Q: The target is a DUF2935 domain-containing protein from Eubacteriales: MQFSSGEQTPLRLLDEANFWKHQEYEHTNVIREIVPDLERKFVEELKEWEQALTRTHSQVVQLTETLVRYGNTQPVVADQALRLISFSLEQSGRFVKFLFEILDLSQAVKKNPTAAAVIKHIIRESEYFIGITQTICSQG

The starting minibinder is: MKTKKNVADALRRLLRSYEAFKRRARDRNREYGVDHGDDGDDIDDYIDEEFDDFLDFALAELEKEEK

Predicted complex (target, then binder):
């Protein structure tokens, strides 16, 4: 099995994650604002998701800068990037499952067709990111 | 405090985010040849098929909140 060597593939993946994680953490805020009567359990979980996604986004930004500066001379940085991408994919899968849980269980969302449409849209964006990143990994 | 303005502002943020998502998806499809279809024009069809209902609902809700 052949991969592109060096920093080009990890950099492409981090560039996707930079955009993607920013979108996901903003989406947690959008949900809370569009569903003002969302159950407290889900509000608290969304706040935790916002913090986790923000931390991942910050890690992506920092590692992108490190990879640009040192990636050719420090192969461990590229390995760190690939591990962060793997974590980011798994994290998005869990986020999608959580959003389906809200659709299934939240009465506030069930009675609010706009909220349901927004959450379904957000799920599809995260699913697109998962798919595109997996495709880049298979091409690289 | 709940307000119609807060919901409308959140929807506007989401619509801007969605436009950025669409632009990026199109660029990536052209640059990488990434498969959610057979060629570059398929990404626009994918977006329309998978996301079209969201745009309609969001625009209708913004009309309500602004009036």
């Amino acid at each position: 099995m052949q991969f592109s060597s060096g920093e080009q593939t990890p950099l492409r993946l981090l560039d996707e994650a930079n955009f993607w994680k920013h979108q996901e953490y903003e989406h947690t805020n959008v949900i809370r604002e569009i569903v003002p009567d969302l159950e407290r359990k889900f509000v608290e979980e969304l706040k935790e998701w916002e913090q986790a996604l923000t931390r991942t986004h910050s890690q992506v930004v920092q590692l992108t800068e490190t990879l640009v500066r040192y990636g050719n001379t420090q192969p461990v940085v590229a390995d760190q990037a690939l591990r962060l991408i793997s974590f980011s994919l798994e994290q998005s899968g869990r986020f999608v499952k959580f959003l389906f849980e809200i659709l299934d269980l939240s009465q506030a969302v069930k009675k609010n067709p706009t909220a349901a449409a927004v959450i379904k849209h957000i799920i599809r964006e995260s699913e697109y990111f998962i798919g595109i990143t997996q495709t880049i990994c298979s091409q690289g | 405090m709940k307000t119609k303005k807060n919901v409308a502002d959140a929807l506007r943020r989401l619509l801007r985010s969605y436009e950025a998502f669409k632009r990026r998806a199109r660029d990536r499809n052209r640059e990488y040849g990434v498969d959610h279809g057979d060629d570059g024009d398929d990404i626009d069809d994918y977006i329309d098929e998978e996301f079209d209902d969201f745009l309609d609902f969001a625009l209708a809700e913004l009309e309500k909140e602004e009036k």

A: All structures and binding effects here come from computation rather than measurement.

Q: The first mutant has A to Y at position 10, in the binder's first helix, where alanine rests against target E33. Is predicted binding weaker or stronger?

A: Weaker, so the start remains the working design. Tyrosine reaches target N29, V30 and E33, but binder R13 loses its salt bridge to E33. The ring may crowd that pairing.

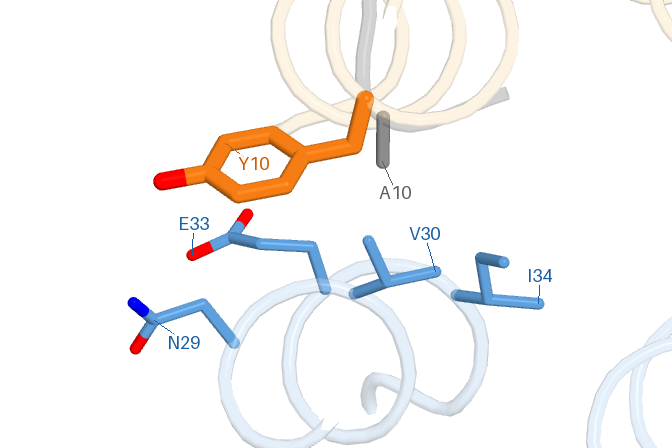
A to Y at position 10, with the old side chain gray, the new one orange, and target N29, V30, E33 and I34 blue. The close-ups each come from a single predicted structure, whose polar contacts are dashed; the discussion ignores those that don't recur across predictions.

Q: Next come R to T at position 13, F to W at position 54 and E to K at position 61. The arginine pairs with target E33; in the second helix, the phenylalanine contacts target V118 and H121, and the glutamate hydrogen-bonds to target T114. True or false: these strengthen binding.

A: False; predicted binding is essentially unchanged, and none is kept. Threonine meets target V30, tryptophan meets target T114 and V118, and lysine has no steady partner.

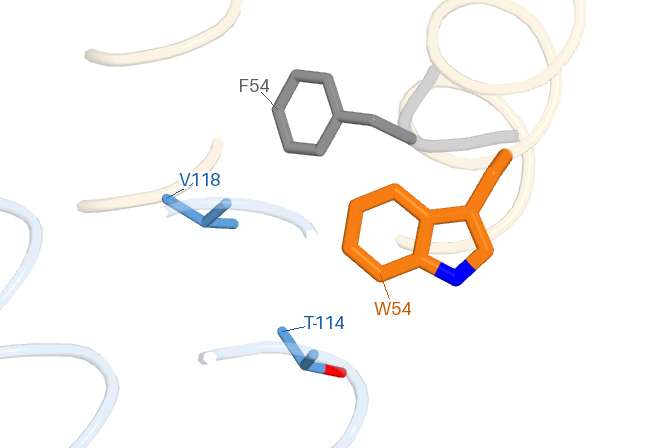
F to W at position 54, beside target T114 and V118.

Q: In which direction does E to S at position 61 push binding, given that glutamate's bond to target T114?

A: Nowhere, in the prediction, so glutamate stays. Serine makes no lasting contact, while binder F54 picks up target T114. The hydrogen bond seems dispensable.

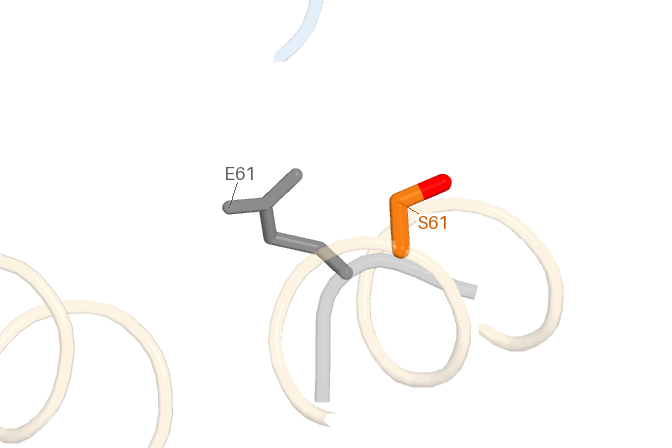
E to S at position 61, with no target residue close enough to show.

Q: Consider R to K at position 24, E to F at position 50 and F to Y at position 51. The arginine bridges target D15 and E16, the glutamate bridges target R124, and the phenylalanine lies against target H121 and R124. Tell me if this compromises binding.

A: Yes, predicted binding suffers badly, and the changes are dropped. No reliable bound arrangement emerges. Disrupted salt bridges could contribute, but no single change can be blamed.

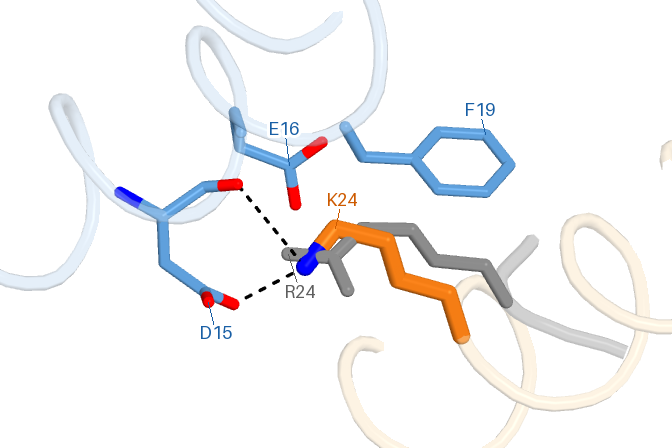
R to K at position 24, with target D15, E16 and F19.

Q: Binder Y32, ending the first helix, hydrogen-bonds to target R12 and touches target I136. Would Y to E at position 32 be expected to raise or lower binding?

A: Neither, most likely, so it is not kept. Glutamate forms a salt bridge with target R12, perhaps offsetting the lost packing.

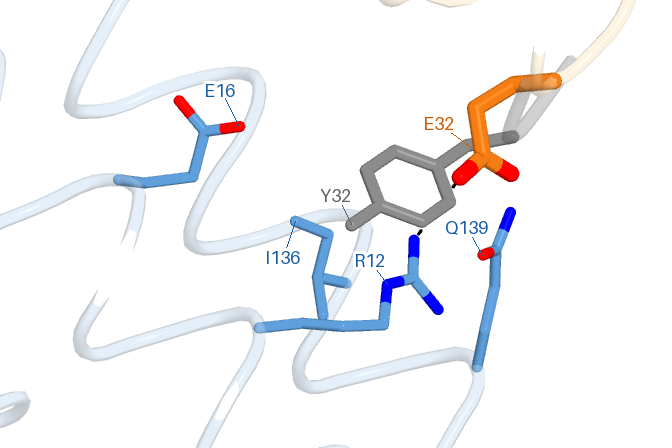
Y to E at position 32, near target R12, E16, I136 and Q139.

Q: Now take A to G at position 10, A to Y at position 25 and Y to Q at position 32. The alanines touch target E33 and Y128 respectively, and the tyrosine meets target R12 and I136. Weaker or stronger?

A: Stronger, as modelled, and this becomes the working design. Binder Y25 hydrogen-bonds to target E16 and W20 and packs against target Y128 and I132. Glycine only grazes the target, and glutamine has no steady contact. The new tyrosine plausibly fills space that alanine leaves empty, though its effect is not isolated.

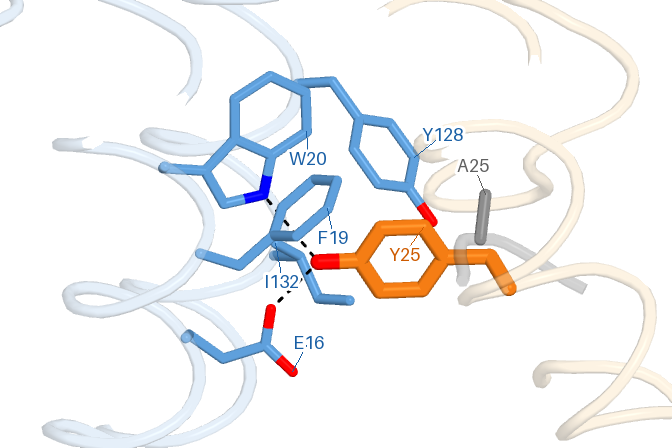
A to Y at position 25, among target E16, F19, W20, Y128 and I132.

Q: Binder I47 sits in a loop without a steady target contact. Which way does I to Q at position 47 push binding?

A: Upward, by prediction, and it carries forward. Glutamine has no steady partner either, although binder S17 gains hydrogen bonds to target Q23 and H27. Any benefit appears indirect.

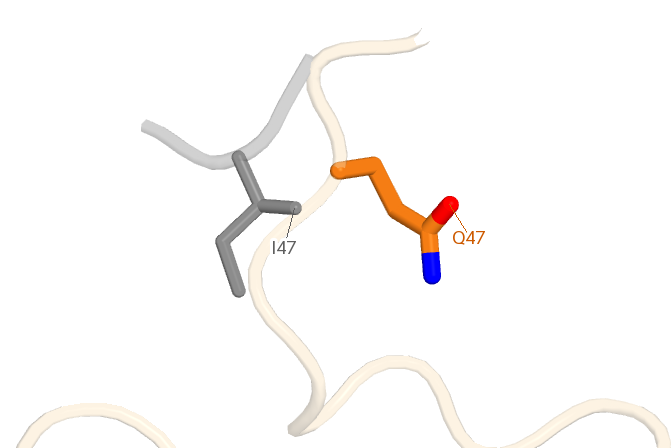
I to Q at position 47, with no target residue near enough to draw.

Q: Binder F21, in the first helix, lies against target E125 and Y128. Tell me if F to Y at position 21 compromises binding.

A: Yes, computed binding weakens, so phenylalanine stays. Tyrosine contacts target W20, H121 and E125 but loses Y128. Its hydroxyl may fit poorly in this largely aromatic pocket.

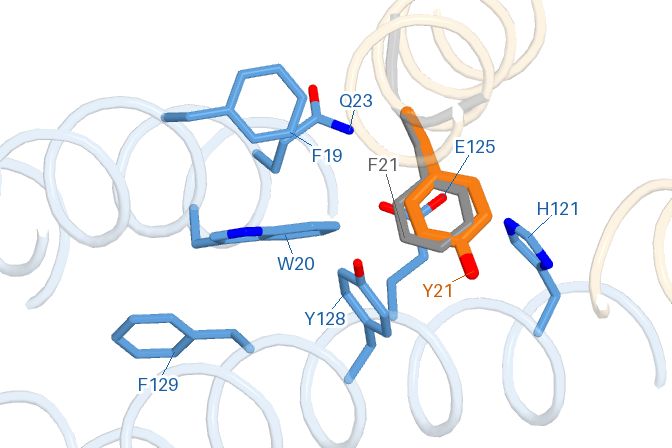
F to Y at position 21, among target W20, H121, E125 and Y128.

Q: Suppose F to Y at position 21 comes with R to T at position 13 and F to M at position 54. Binder R13 now bridges target E26 and E33, and binder F54 touches target T114 and V118. Should that raise or lower binding relative to the working design?

A: It is expected to lower it, and none is kept. Tyrosine meets target W20 and E125, threonine target V30, and methionine target T114. Tyrosine, unfavorable alone, is the likely cause.

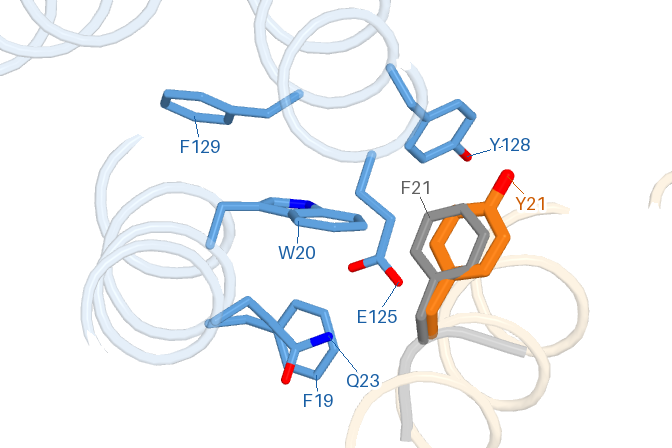
F to Y at position 21, near target F19, W20, E125 and Y128.

Q: In the first helix, binder Y18 contacts target H121, and binder A20 contacts target F19. Weaker or stronger: Y to T at position 18 with A to S at position 20?

A: Weaker in the prediction, so both are dropped. Serine retains target F19, but threonine scarcely reaches target H121 and E125, suggesting that the ring's packing matters.

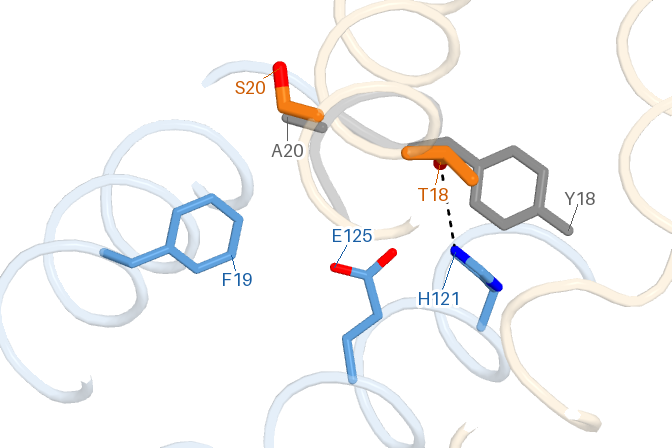
Y to T at position 18 and A to S at position 20, with target F19, H121 and E125.

Q: Next are F to H at position 21, against target E125 and Y128, and D to W at position 48, a loop residue that brushes target R124. True or false: they strengthen binding.

A: False; modelled binding gets far weaker, and neither is kept. The binder shifts, with histidine hydrogen-bonding to target E125 and touching target F19, W20 and Y128, while tryptophan finds no stable partner. Either change could be responsible.

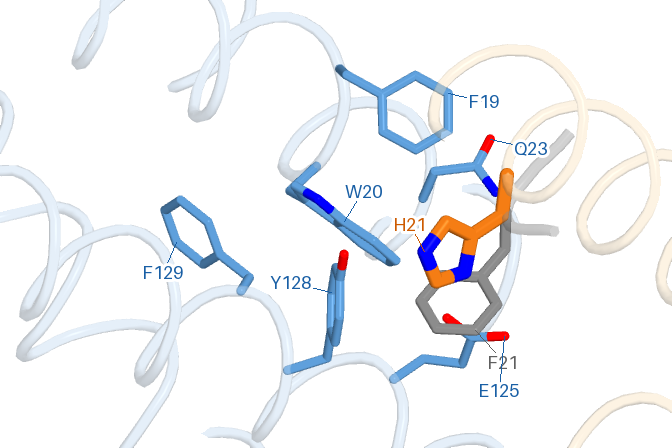
F to H at position 21, among target F19, W20, E125 and Y128.

Q: Binder L14, in the first helix, nestles against target V30 and V118. Where does L to M at position 14 push binding?

A: Predicted binding stays put, and leucine remains. Methionine keeps both contacts and adds target H27 and I122, so either hydrophobic side chain seems adequate.

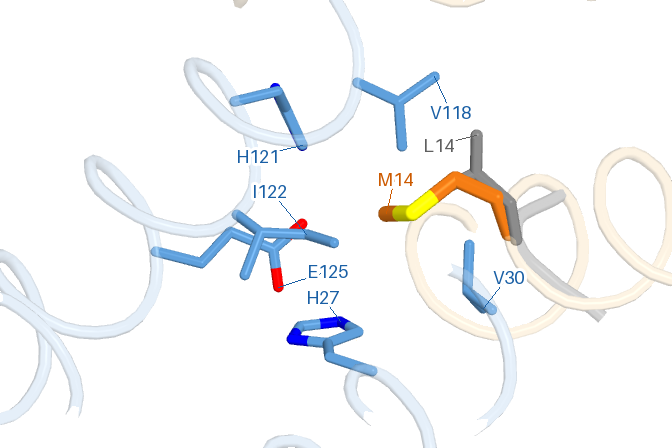
L to M at position 14, with target H27, V30, V118 and I122.

Q: Tell me if D to L at position 48 compromises binding, given how lightly that aspartate touches target R124.

A: Yes, severely, by prediction, so aspartate stays. Leucine has no steady contact, and binder R28 loses its bridge to target D15. The local contacts hardly explain so large a drop; aspartate may support the loop's shape or complement the nearby positive charge.

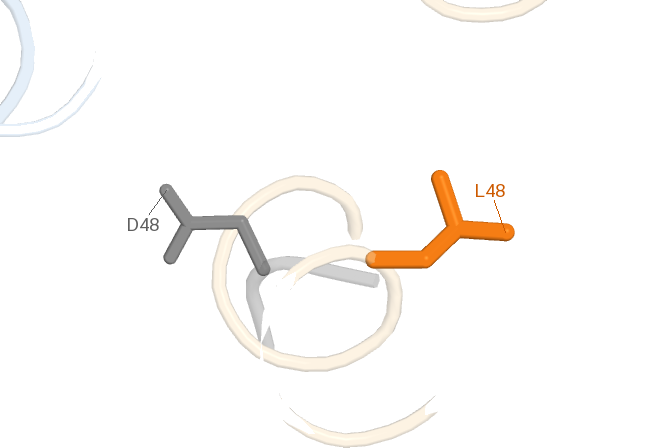
D to L at position 48, with no target residue within drawing range.

Q: Would R to T at position 13 alone, removing the bridges to target E26 and E33, be expected to raise or lower binding?

A: Neither, most likely, and the working design stands. Threonine touches target V30, and the backbone of binder G10 gains a hydrogen bond to target E33, possibly compensating.

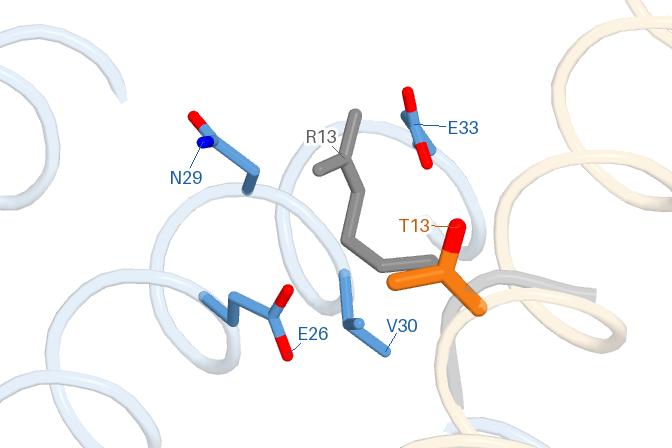
R to T at position 13, beside target E26, N29, V30 and E33.

Q: Weaker or stronger: F to M at position 54 alone, replacing the ring against target T114 and V118?

A: Stronger, as computed, and it joins the working design. Methionine retains only target T114, so added contacts do not explain it. A flexible chain may simply fit more easily.

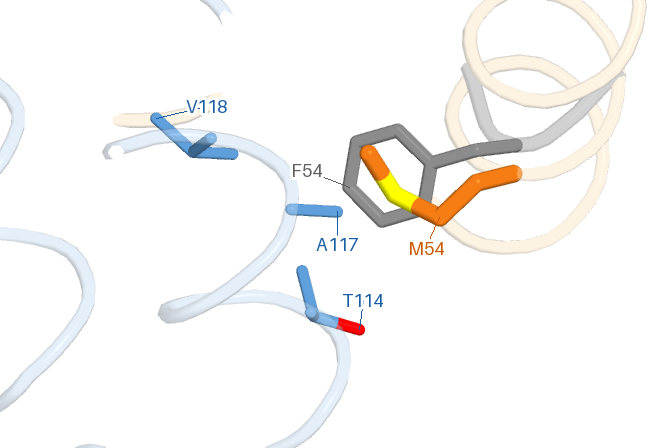
F to M at position 54, beside target T114, A117 and V118.

Q: Take F to M at position 21, against target E125 and Y128, with Q to N at position 32, which lacks a steady partner. True or false: these strengthen binding.

A: False; predicted binding falls sharply, and both are discarded. Methionine contacts target F19 and W20 instead, and asparagine stays unengaged. Losing the ring is the likelier cause, though it is not isolated.

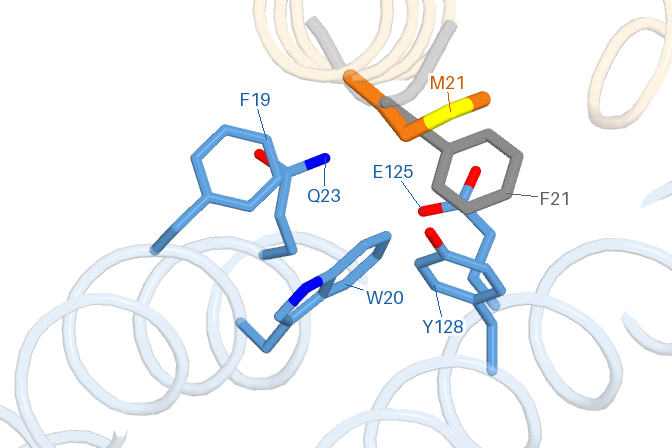
F to M at position 21, among target F19, W20, E125 and Y128.

Q: In the first helix, binder N6 skims target E33, and binder R28 bridges target D15 and E16. Would N to K at position 6 with R to F at position 28 be expected to raise or lower binding?

A: Raise it, most likely, and both are kept. Lysine rests against the acidic target E33, phenylalanine covers target I132 and I136, and binder E31 gains a bridge to target R12. Hydrophobic packing may outweigh the lost bridges, but either change could contribute.

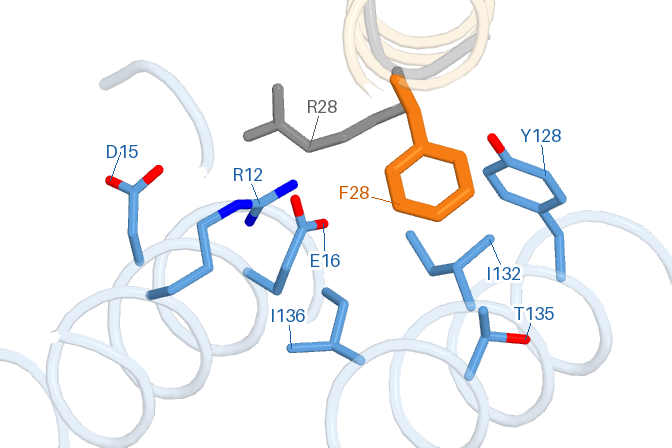
R to F at position 28, near target D15, E16, I132 and I136.

Q: Which design is best overall?

A: This working design, predicted to bind far better than the start. It carries K6, G10, Y25, F28, Q32, Q47 and M54: MKTKKKVADGLRRLLRSYEAFKRRYRDFNREQGVDHGDDGDDIDDYQDEEFDDMLDFALAELEKEEK

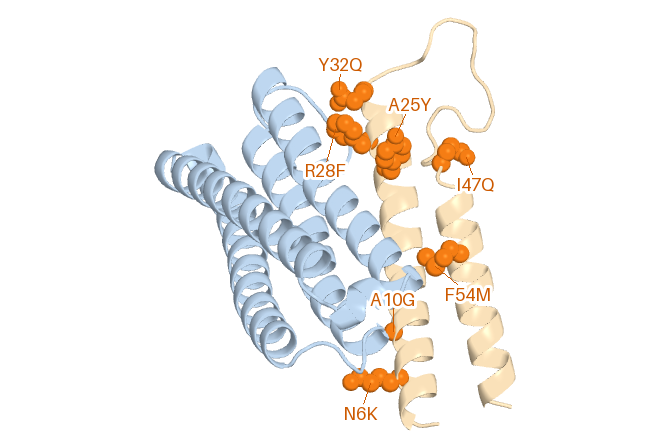
The final complex, with the target pale blue, the binder pale orange, and side chains that differ from the start as orange spheres.

Q: What does this target want from a binder?

A: The predictions favor an aromatic face on the first helix: F21 against target W20, H121, E125 and Y128, and probably Y18, Y25 and F28, whose individual effects are not isolated. Position 14 accepts leucine or methionine, and position 54 prefers methionine to phenylalanine.

Around that core, binder S17 hydrogen-bonds to target Q23 and H27, and binder R24 pairs with target D15 and E16. In the loop, the predictions favor polar Q47 and acidic D48, which bridges target R124 in the final complex. Positions 13 and 61 are more tolerant.

The predictions argue against tyrosine at position 10, replacing phenylalanine at position 21, hydrophobic residues at position 48, and the combined changes at positions 24, 50 and 51.